# Mutating an antibody Fv against a bacterial 6-phosphogluconate dehydrogenase NADP-binding domain-containing protein

Target (residues cited without a chain label): MAEEIAFLGLGSMGAAMATNLLKAGFPLTVYNRTASKAEPLRQQGATVAATPVEAVREATVVFTMVTDDKALEELLAPRAF

Starting Fv (VH and VL, each numbered sequentially): VH: QVQLVQSGAEVKKPGSSVKVSCKASGGRLSILKISWVRQAPGQGLEWMGWIFSLMGATNYAQKFQGRVIITADESSNTAYMELNSLKSEDTAVYYCAKHRVPVIDFFGGITPSAMDIWGQGTMVTVSS VL: DIVLTQTPLSLPVSLGDQASISCRSSQSLLDSNGNNYLHWYLQKPGQSPKLLIYKASNRASGVPDRFSGSGSGTDFTLKISRVEAEDLGVYFCSQDFGSSPSTFGAGTKLELK

Predicted starting complex, target first:
């Protein structure tokens, strides 16, 4: 079941923001290149996607919380949105 | 699927104001980016502004700055566009439209996206 | 503001014809990620606009594959490979590049000969 908000990138800032969205009552699908960083979000009720494409497939809003330009380009390859 | 249903046609005098509503169903308005676009009779389309309640953001076309107010009411799942100081050239059909998936970057920037679901339109006629 | 110039303004066709509509932008609509912020809409008589193509070449959900978009930067084209009666109406290109206001082309009326 896809969630309305997709959240890509769970570094320290990204994880904090994703947690705040969950606490505000917004169901999330999350993705992080390092899958273990997504587990705390799953424990809080997020759905964890295996790939960025899966995370955004049915999203209404996408957050991209990576700071590395190369990582961002890899996550947002053409046609993702 | 999201649907947008607008309030009915209005006839207004010059100098007055109009407030058009746009009720969303099939999705929460607060996470939708909603634009208002108008079309004068026999003319093309003109973007007026958008609201994105999740980000607490609005953006208005320069032409309408100071005359247009776009708001949203989460409890009624309804967006509003108010146009003040009406003139005859404001006679148009007014549409609300939701954008495709907005992307919010690390800096809070909102990437542009096309308008994929449109309301049915609201005719506003301004005449003396 | 970014000006979009559509040609032709009127395009008479017979059913089954191929149709081609041009949209030229006063500024490049290509961002650093390779996305072109140019979209195509169809407005049938008495109806709201309907999204056909977003980001130059991507078909919106439910849009038949006889519609295709192409182009980059300043020059964009919408093609209909075999015009059907339901395709008649006014086609608008639109841009929402950067922080500039969104704008629309003047429209191309696709109509029967």
């Amino acid at each position: 079941m896809a969630e309305e908000i997709a959240f890509l990138g769970l570094g320290s800032m990204g994880a904090a923001m994703a947690t705040n969205l969950l606490k505000a009552g917004f169901p999330l699908t999350v993705y992080n290149r390092t899958a273990s960083k997504a587990e705390p979000l799953r424990q809080q009720g997020a759905t964890v996607a295996a790939t960025p494409v899966e995370a955004v497939r049915e999203a209404t809003v996408v957050f991209t919380m990576v700071t590395d330009d190369k990582a961002l380009e890899e996550l947002l390859a053409p046609r993702a949105f | 699927q999201v649907q947008l249903v607008q309030s009915g046609a209005e006839v207004k005098k010059p100098g007055s104001s109009v407030k058009v509503s746009c009720k969303a169903s099939g999705g929460r308005l607060s996470i939708l980016k909603i634009s208002w676009v108008r079309q004068a009779p026999g003319q093309g389309l003109e973007w007026m502004g958008w609201i994105f309640s999740l980000m607490g953001a609005t953006n208005y076309a320069q032409k309408f700055q100071g005359r247009v107010i776009i708001t949203a009411d989460e409890s009624s799942n309804t967006a509003y566009m108010e146009l003040n100081s009406l003139k005859s050239e404001d006679t148009a059909v007014y549409y609300c439209a939701k954008h495709r998936v907005p992307v919010i970057d690390f800096f809070g920037g909102i990437t542009p996206s096309a308008m994929d679901i449109w309301g049915q339109g609201t005719m506003v006629t301004v005449s003396s | 503001d970014i000006v979009l110039t559509q040609t032709p303004l009127s395009l008479p066709v017979s059913l089954g014809d191929q149709a081609s509509i041009s949209c030229r932008s006063s500024q490049s609509l290509l961002d650093s990620n390779g996305n072109n912020y140019l979209h195509w809409y169809l407005q049938k008589p008495g109806q709201s606009p309907k999204l056909l193509i977003y980001k130059a070449s991507n078909r919106a959900s439910g849009v038949p594959d006889r519609f295709s978009g192409s182009g980059s930067g300043t020059d964009f084209t919408l093609k209909i490979s075999r015009v059907e009666a339901e395709d008649l109406g006014v086609y608008f290109c639109s841009q929402d590049f950067g922080s500039s206001p969104s704008t629309f082309g003047a429209g191309t009326k696709l109509e029967l000969k």

All structures and effects below were predicted by computer, not measured.

## 1. VH V103I

VH Val103, in CDR-H3, lay against the target's Val62 and Phe81. Lengthening it to isoleucine gave a predicted gain, and the mutant became the template. Ile103 reached the helix residue Leu76, although contacts with Val62 were lost. The extra carbon probably suited this hydrophobic patch.

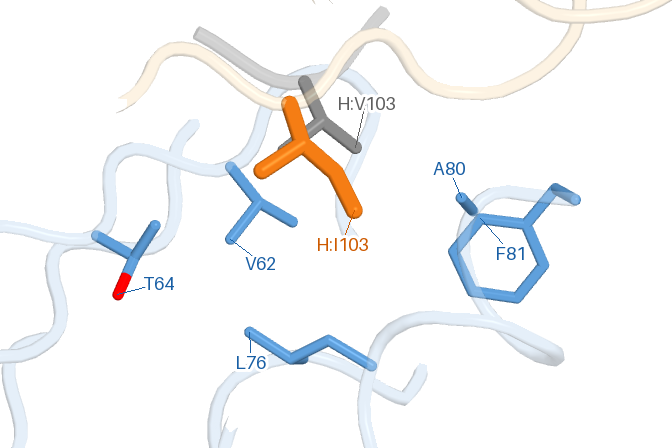
VH V103I near Val62, Leu76 and Phe81, with the old side chain gray, the new one orange and target residues blue. These views use one predicted model apiece and draw its polar contacts as dashes; the text goes by what most predictions agree on, which may be fewer bonds.

## 2. VH I31V, L32I, M55W and R100S

VH Ile31 touched Glu4, Phe26 and Thr60, Leu32 grazed Thr60, Met55 met Phe63, and Arg100 hydrogen-bonded to the Phe81 backbone. Replacing all four was expected to hurt badly. The mutant could not be placed reliably on the target, leaving the cause unclear.

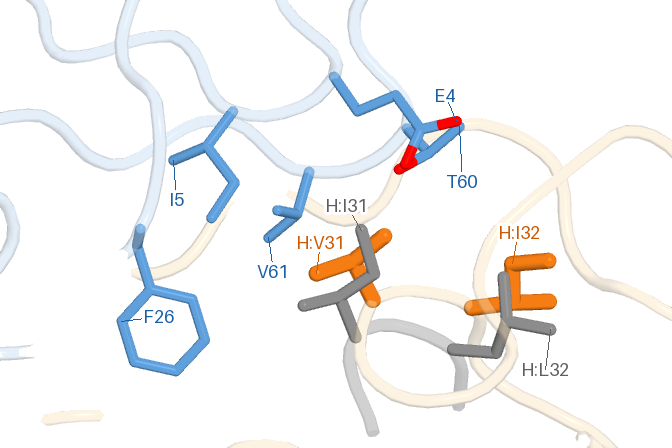
VH I31V and L32I near Glu4, Phe26 and Thr60.

## 3. VH M55L

VH Met55, in CDR-H2, rested on Phe63. Leucine made essentially no predicted difference, and the template was kept. Leu55 held no lasting contact, while VL Lys55 gained a hydrogen bond to the Phe81 backbone. The methionine contact seemed dispensable.

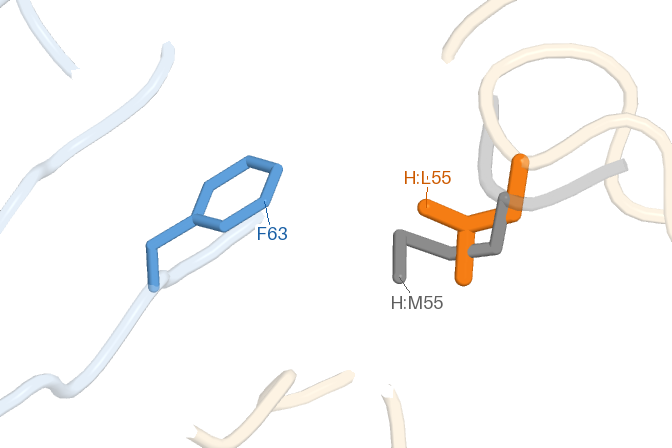
VH M55L beside Phe63.

## 4. VH K33L and I104V, VL F97L

VH Ile104 touched Val61 and Phe63 and formed backbone hydrogen bonds with Val62 and Thr64; VH Lys33 and VL Phe97 had no stable target contact. A large predicted gain made this mutant the template. Val104 kept the backbone bonds and Phe63, and neither new leucine engaged the target. VH Arg28 gained a bond to the Ala24 backbone, and VH Ile31 exchanged Glu4 for Glu3 and Ile5. The loops may have settled better, but no single mutation could be credited.

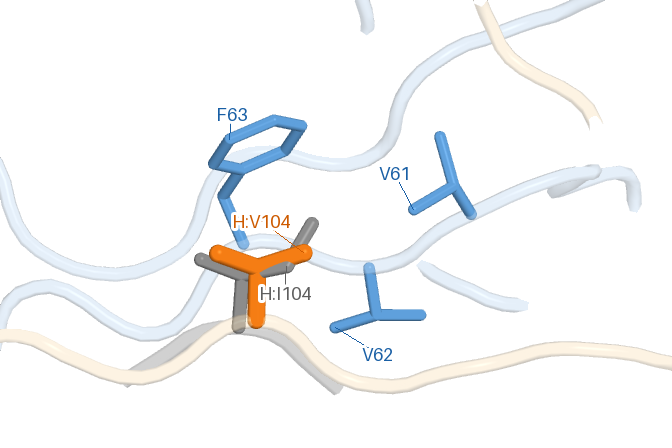
VH I104V beside Val61, Val62 and Phe63.

## 5. VH I31L and I103Y, VL N35F

VH Ile31 contacted Glu3, Ile5, Phe26 and Thr60, and VH Ile103 contacted Leu76 and Phe81. VL Asn35 lay against Pro78 and bonded to the Leu76 backbone. The predicted loss was large. Leu31 retained only Ile5 and Phe26, Tyr103 traded Leu76 for Thr64, and Phe35 could not form the side-chain hydrogen bond. A looser hold around Leu76 may have contributed.

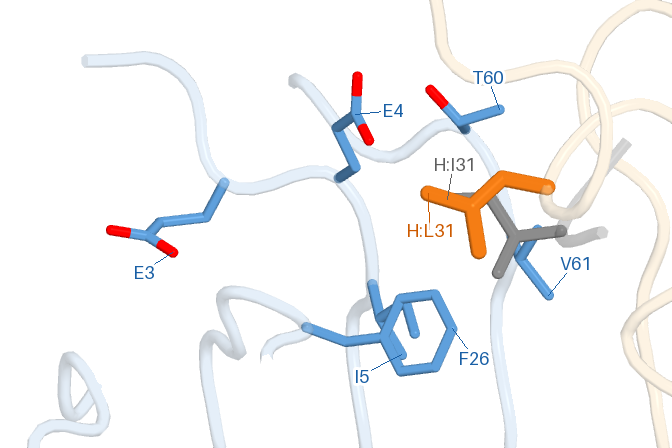
VH I31L near Ile5, Phe26 and Thr60.

## 6. VH L32T, I103N and V104L, VL N33M

VH Leu32 brushed Thr60, VH Ile103 and VL Asn33 shared Leu76, and VH Val104 ran along Val62 to Thr64. These mutations were expected to hurt severely. No dependable binding arrangement emerged. Placing polar asparagine against Leu76 and Phe81 was one plausible cause.

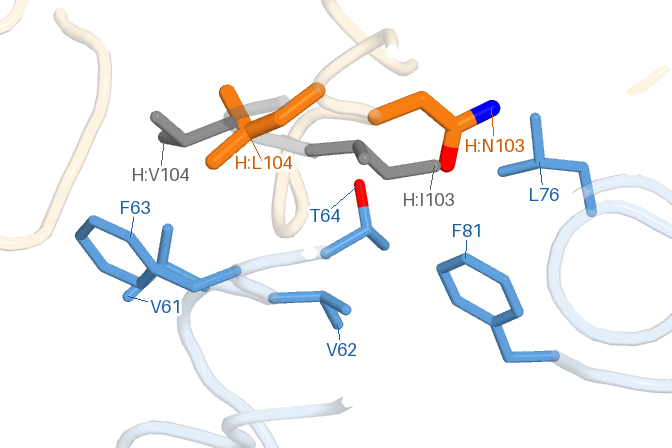
VH V104L and I103N, overlaid on the template's pose, near Phe63, Leu76 and Phe81.

## 7. VH R28A, R100S and F106W

VH Arg28 lay on Phe26 and bonded to the Ala24 backbone, Arg100 skimmed Phe81, and Phe106 covered Met13, Met65 and Thr67. The result was a predicted loss. Trp106 preserved the phenylalanine's contacts, whereas Ala28 and Ser100 only brushed the target, so the missing arginines were the likelier cause.

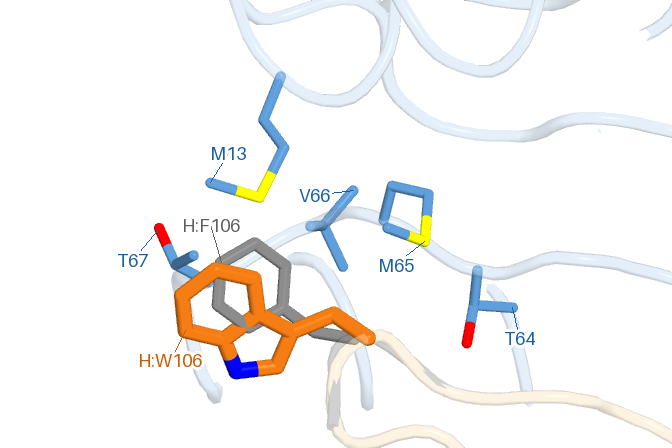
VH F106W near Met13, Met65 and Thr67.

## 8. VH I31R, V104T and D105T, VL N33D

VH Ile31 sat against Ile5 and Phe26, Val104 met Phe63, and Asp105 lightly touched Thr64 and Met65; VL Asn33 met Leu76. A large predicted loss followed. Arg31 formed a salt bridge with Glu4, Thr104 kept the backbone bonds, Thr105 met Thr64, and Asp33 added Leu72. However, the Fv shifted, and both VH Arg28 and Arg31 were off Phe26. The new charge pair apparently could not compensate.

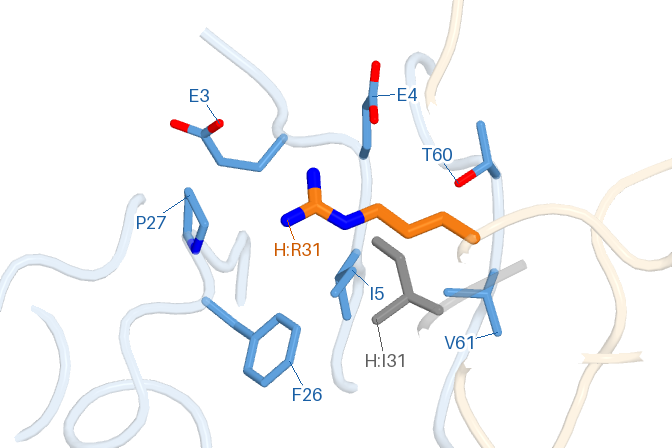
VH I31R near Glu4, Ile5, Phe26 and Thr60.

## 9. VH G27N, M55F, V104A and F106T

VH Gly27 grazed Glu3, Met55 and Val104 shared Phe63, and Phe106 spanned Met13, Met65 and Thr67. The combination was expected to hurt considerably. Asn27 contacted Glu3, and Phe55 and Ala104 still met Phe63, but Thr106 lost Met13 and Thr67. The backbone bonds survived, suggesting that they also needed side-chain packing around them.

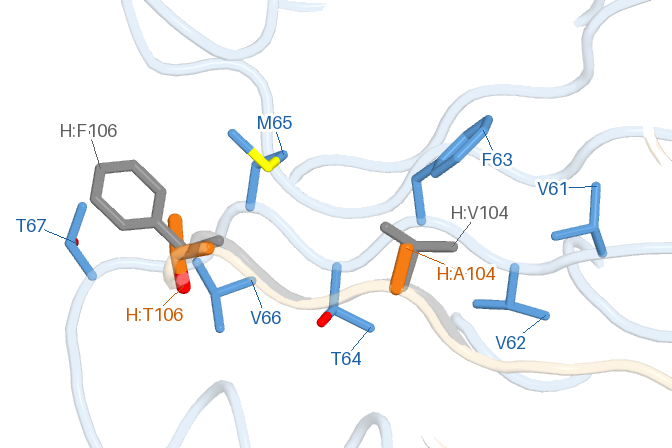
VH F106T and V104A near Phe63, Met65 and Thr67.

## 10. VH L32P and S113D, VL D96T and S99N

Of these residues, only VH Leu32 approached the target consistently, grazing Thr60. The mutant brought a predicted gain and became the template. Pro32 brushed Val61, and the other new residues stayed clear. VH Leu54 gained Ile5 and Val61 and VH Lys98 gained Thr60, while VH Ile31 lost Glu3 and Thr60 and VH Arg28 lost Ala24. The benefit was probably indirect, perhaps through loop shape, and its source was not isolated.

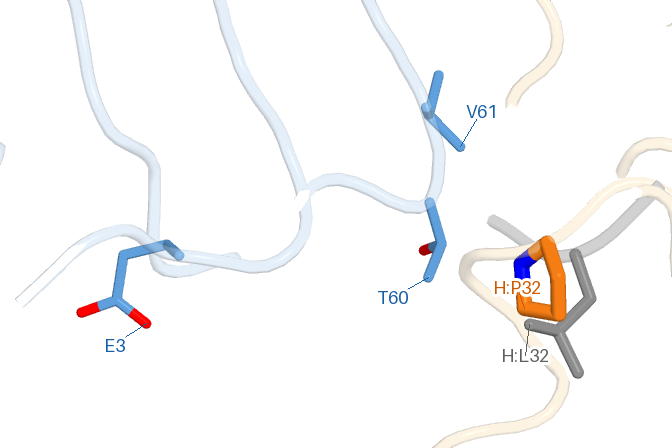
VH L32P near Glu3, Thr60 and Val61.

## 11. VH R100K

VH Arg100 made only glancing contact with Ala59, Thr60 and Phe81. Lysine kept the charge but produced a large predicted loss. Lys100 made no stable contact, and in CDR-H1, Arg28 lost Gly25 and Phe26 while Ile31 lost Ile5. The arginine's guanidinium group may have helped organize the binding loops.

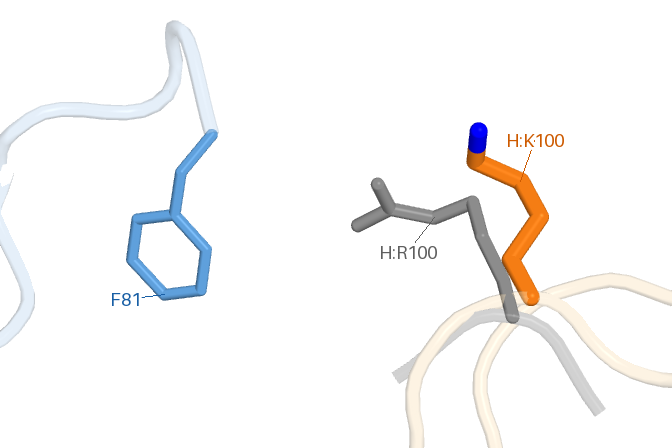
VH R100K near Phe81.

## 12. VH R28F

VH Arg28 lay on Phe26 and hydrogen-bonded to the Gly25 backbone. Phenylalanine was expected to hurt greatly. Phe28 failed to engage the target, VH Ile31 lost Ile5 and Phe26, and VH Leu54 lost Ile5. Arginine probably anchored this edge by combining a long packing surface with a hydrogen-bond donor.

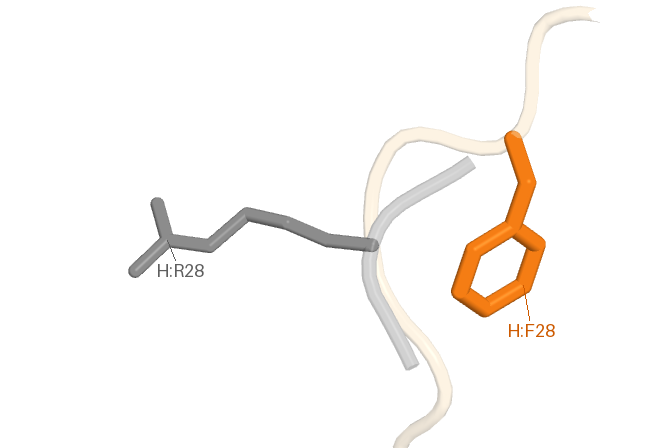
VH R28F, with the template overlaid on the mutant's pose and no target residue near enough to draw.

## 13. VH R28T, L54A and F106W, VL N58R

VH Arg28 held Gly25 and Phe26, Leu54 nestled among Ile5, Leu21, Phe26, Val61 and Phe63, and Phe106 covered Met13, Met65 and Thr67. VL Asn58 skimmed Pro78. The predicted loss was severe, and the complex could not be modelled with confidence. Shortening both Arg28 and Leu54 plausibly removed too much support around Phe26.

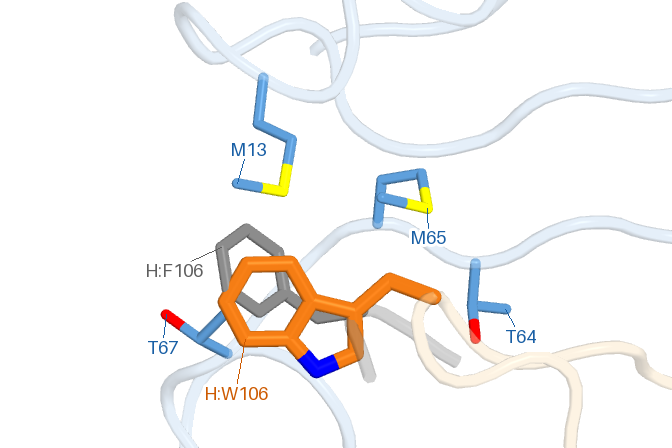
VH F106W near Met13, Thr64, Met65 and Thr67.

## 14. VH D105L

VH Asp105 sat at the fringe of Thr64 and Met65. Leucine here was expected to hurt markedly. Leu105 reached Leu72, but VH Phe106 lost Thr67 and VH Lys98 lost Thr60. Aspartate may have maintained the shape of CDR-H3, which a new hydrophobic contact could not replace.

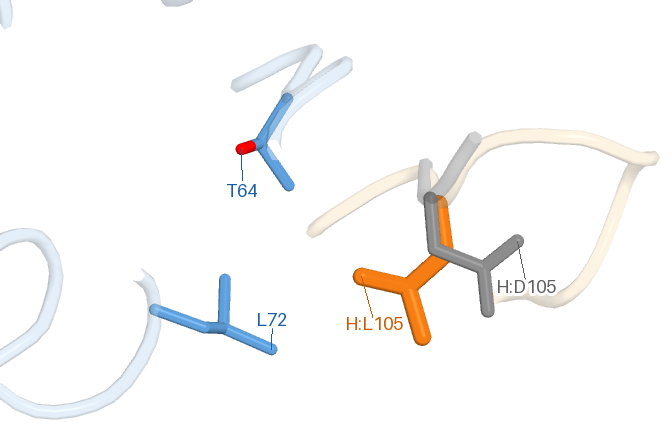
VH D105L near Thr64 and Leu72.

## 15. VH V104I

VH Val104 touched Phe63 and paired with the backbone of Val62 and Thr64. Restoring isoleucine left the prediction about level, so valine stayed. Ile104 kept these interactions, with a further backbone hydrogen bond to Thr64. Either β-branched hydrophobic residue seemed to fit, hinting that the gain in mutant 4 owed more to its other mutations.

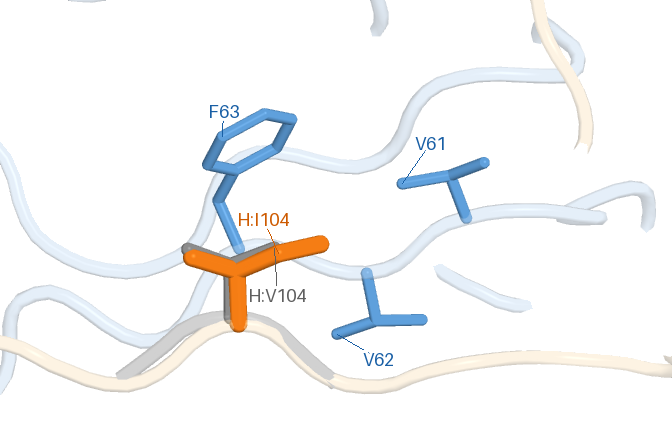
VH V104I beside Val61, Val62 and Phe63.

## 16. VH R28K and F106L, VL G34S

VH Arg28 held Gly25 and Phe26, VH Phe106 covered Met13, Met65 and Thr67, and VL Gly34 grazed Glu73. Together the mutations gave a predicted loss. Ser34 hydrogen-bonded to Glu73, but Lys28 disengaged and Leu106 lost Met13. Positive charge alone appeared insufficient at VH 28.

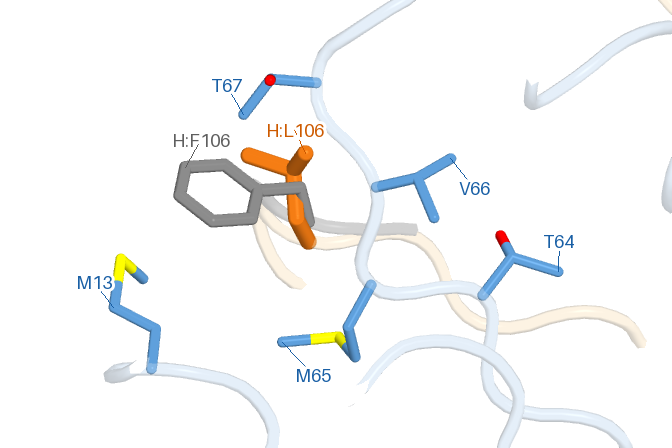
VH F106L near Met13, Met65 and Thr67.

## 17. VH L54F

VH Leu54 occupied the hydrophobic patch of Ile5, Leu21, Phe26, Val61 and Phe63. Enlarging it was expected to hurt. Phe54 kept all but Val61, yet VH Arg28 lost Gly25 and Phe26, and VH Ile31 lost Ile5. The ring probably displaced neighboring CDR-H1.

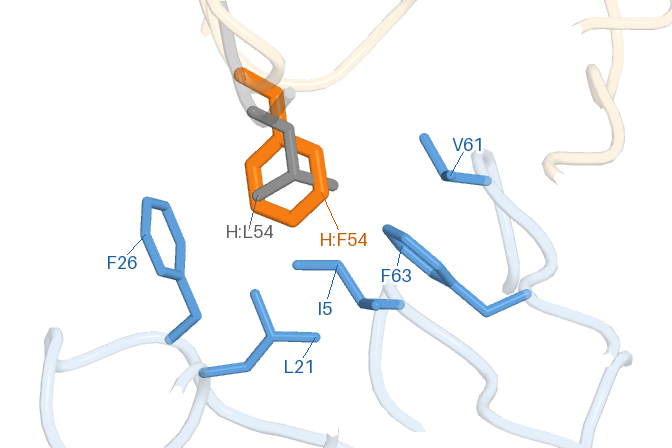
VH L54F among Ile5, Leu21, Phe26, Val61 and Phe63.

## 18. VH R28Y, P102N and F106M, VL N35W

VH Arg28 held Gly25 and Phe26, Pro102 paired with the Val62 backbone, and Phe106 spanned Met13, Met65 and Thr67. VL Asn35 bonded to the Leu76 backbone. This set brought a large predicted loss. Asn102 added a backbone bond to Thr60, but Tyr28 disengaged, Met106 lost Met13 and Thr67, and Trp35 replaced its hydrogen bond with packing against Leu76 and Phe81. Several weakened anchors probably added up.

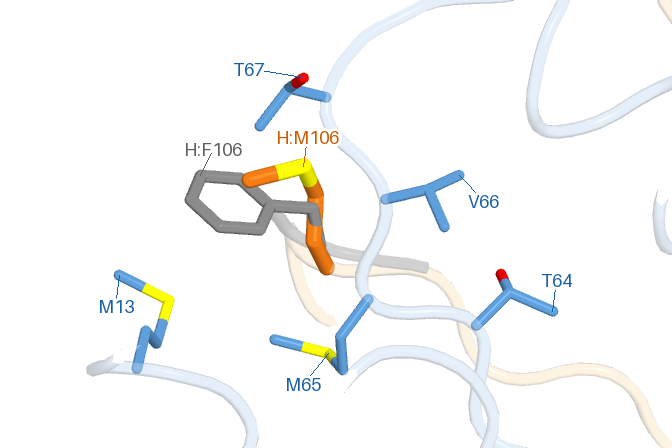
VH F106M near Met13, Met65 and Thr67.

## The final design and the target's preferences

Mutant 10 was the best overall, a large predicted gain over the start with a confidently modelled interface. It carried VH L32P, K33L, V103I, I104V and S113D, and VL D96T, F97L and S99N.

Final Fv: VH: QVQLVQSGAEVKKPGSSVKVSCKASGGRLSIPLISWVRQAPGQGLEWMGWIFSLMGATNYAQKFQGRVIITADESSNTAYMELNSLKSEDTAVYYCAKHRVPIVDFFGGITPDAMDIWGQGTMVTVSS VL: DIVLTQTPLSLPVSLGDQASISCRSSQSLLDSNGNNYLHWYLQKPGQSPKLLIYKASNRASGVPDRFSGSGSGTDFTLKISRVEAEDLGVYFCSQTLGNSPSTFGAGTKLELK

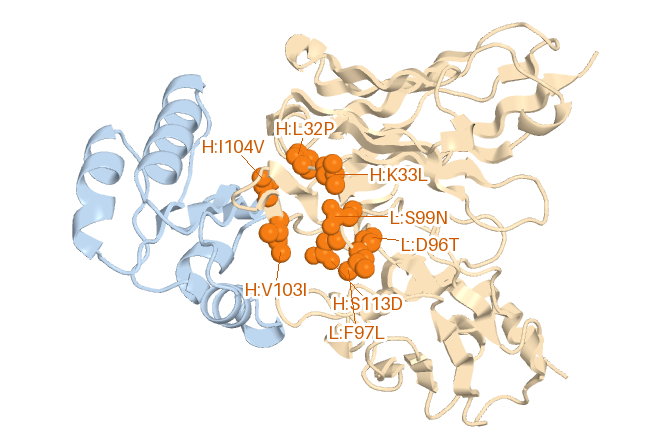
The final complex, with the target pale blue, the Fv pale orange and side chains differing from the start as orange spheres.

The predictions favored a CDR-H3 that paired its backbone with the target's Val62 and Thr64 through VH 102, 104 and 106, surrounded by hydrophobic side chains. These were Val101 against Ala59 to Val61, isoleucine at 103 for Leu76 and Phe81, and valine or isoleucine at 104 for Phe63. Only aromatic residues at VH 106 were seen to reach Met13, although that position was never changed alone.

Around Phe26, the models preferred VH Arg28, Ile31 and Leu54, with leucine fitting better than phenylalanine. VL Asn33 and Asn35 flanked Leu76, while VH 55 tolerated leucine as well as methionine.

The predictions argued against replacing VH Arg28, or VH Arg100 and Asp105 despite their faint contacts. They also disfavored mutants that gained a salt bridge, hydrogen bond or hydrophobic contact while loosening the hold on Phe26 or the packing of CDR-H3.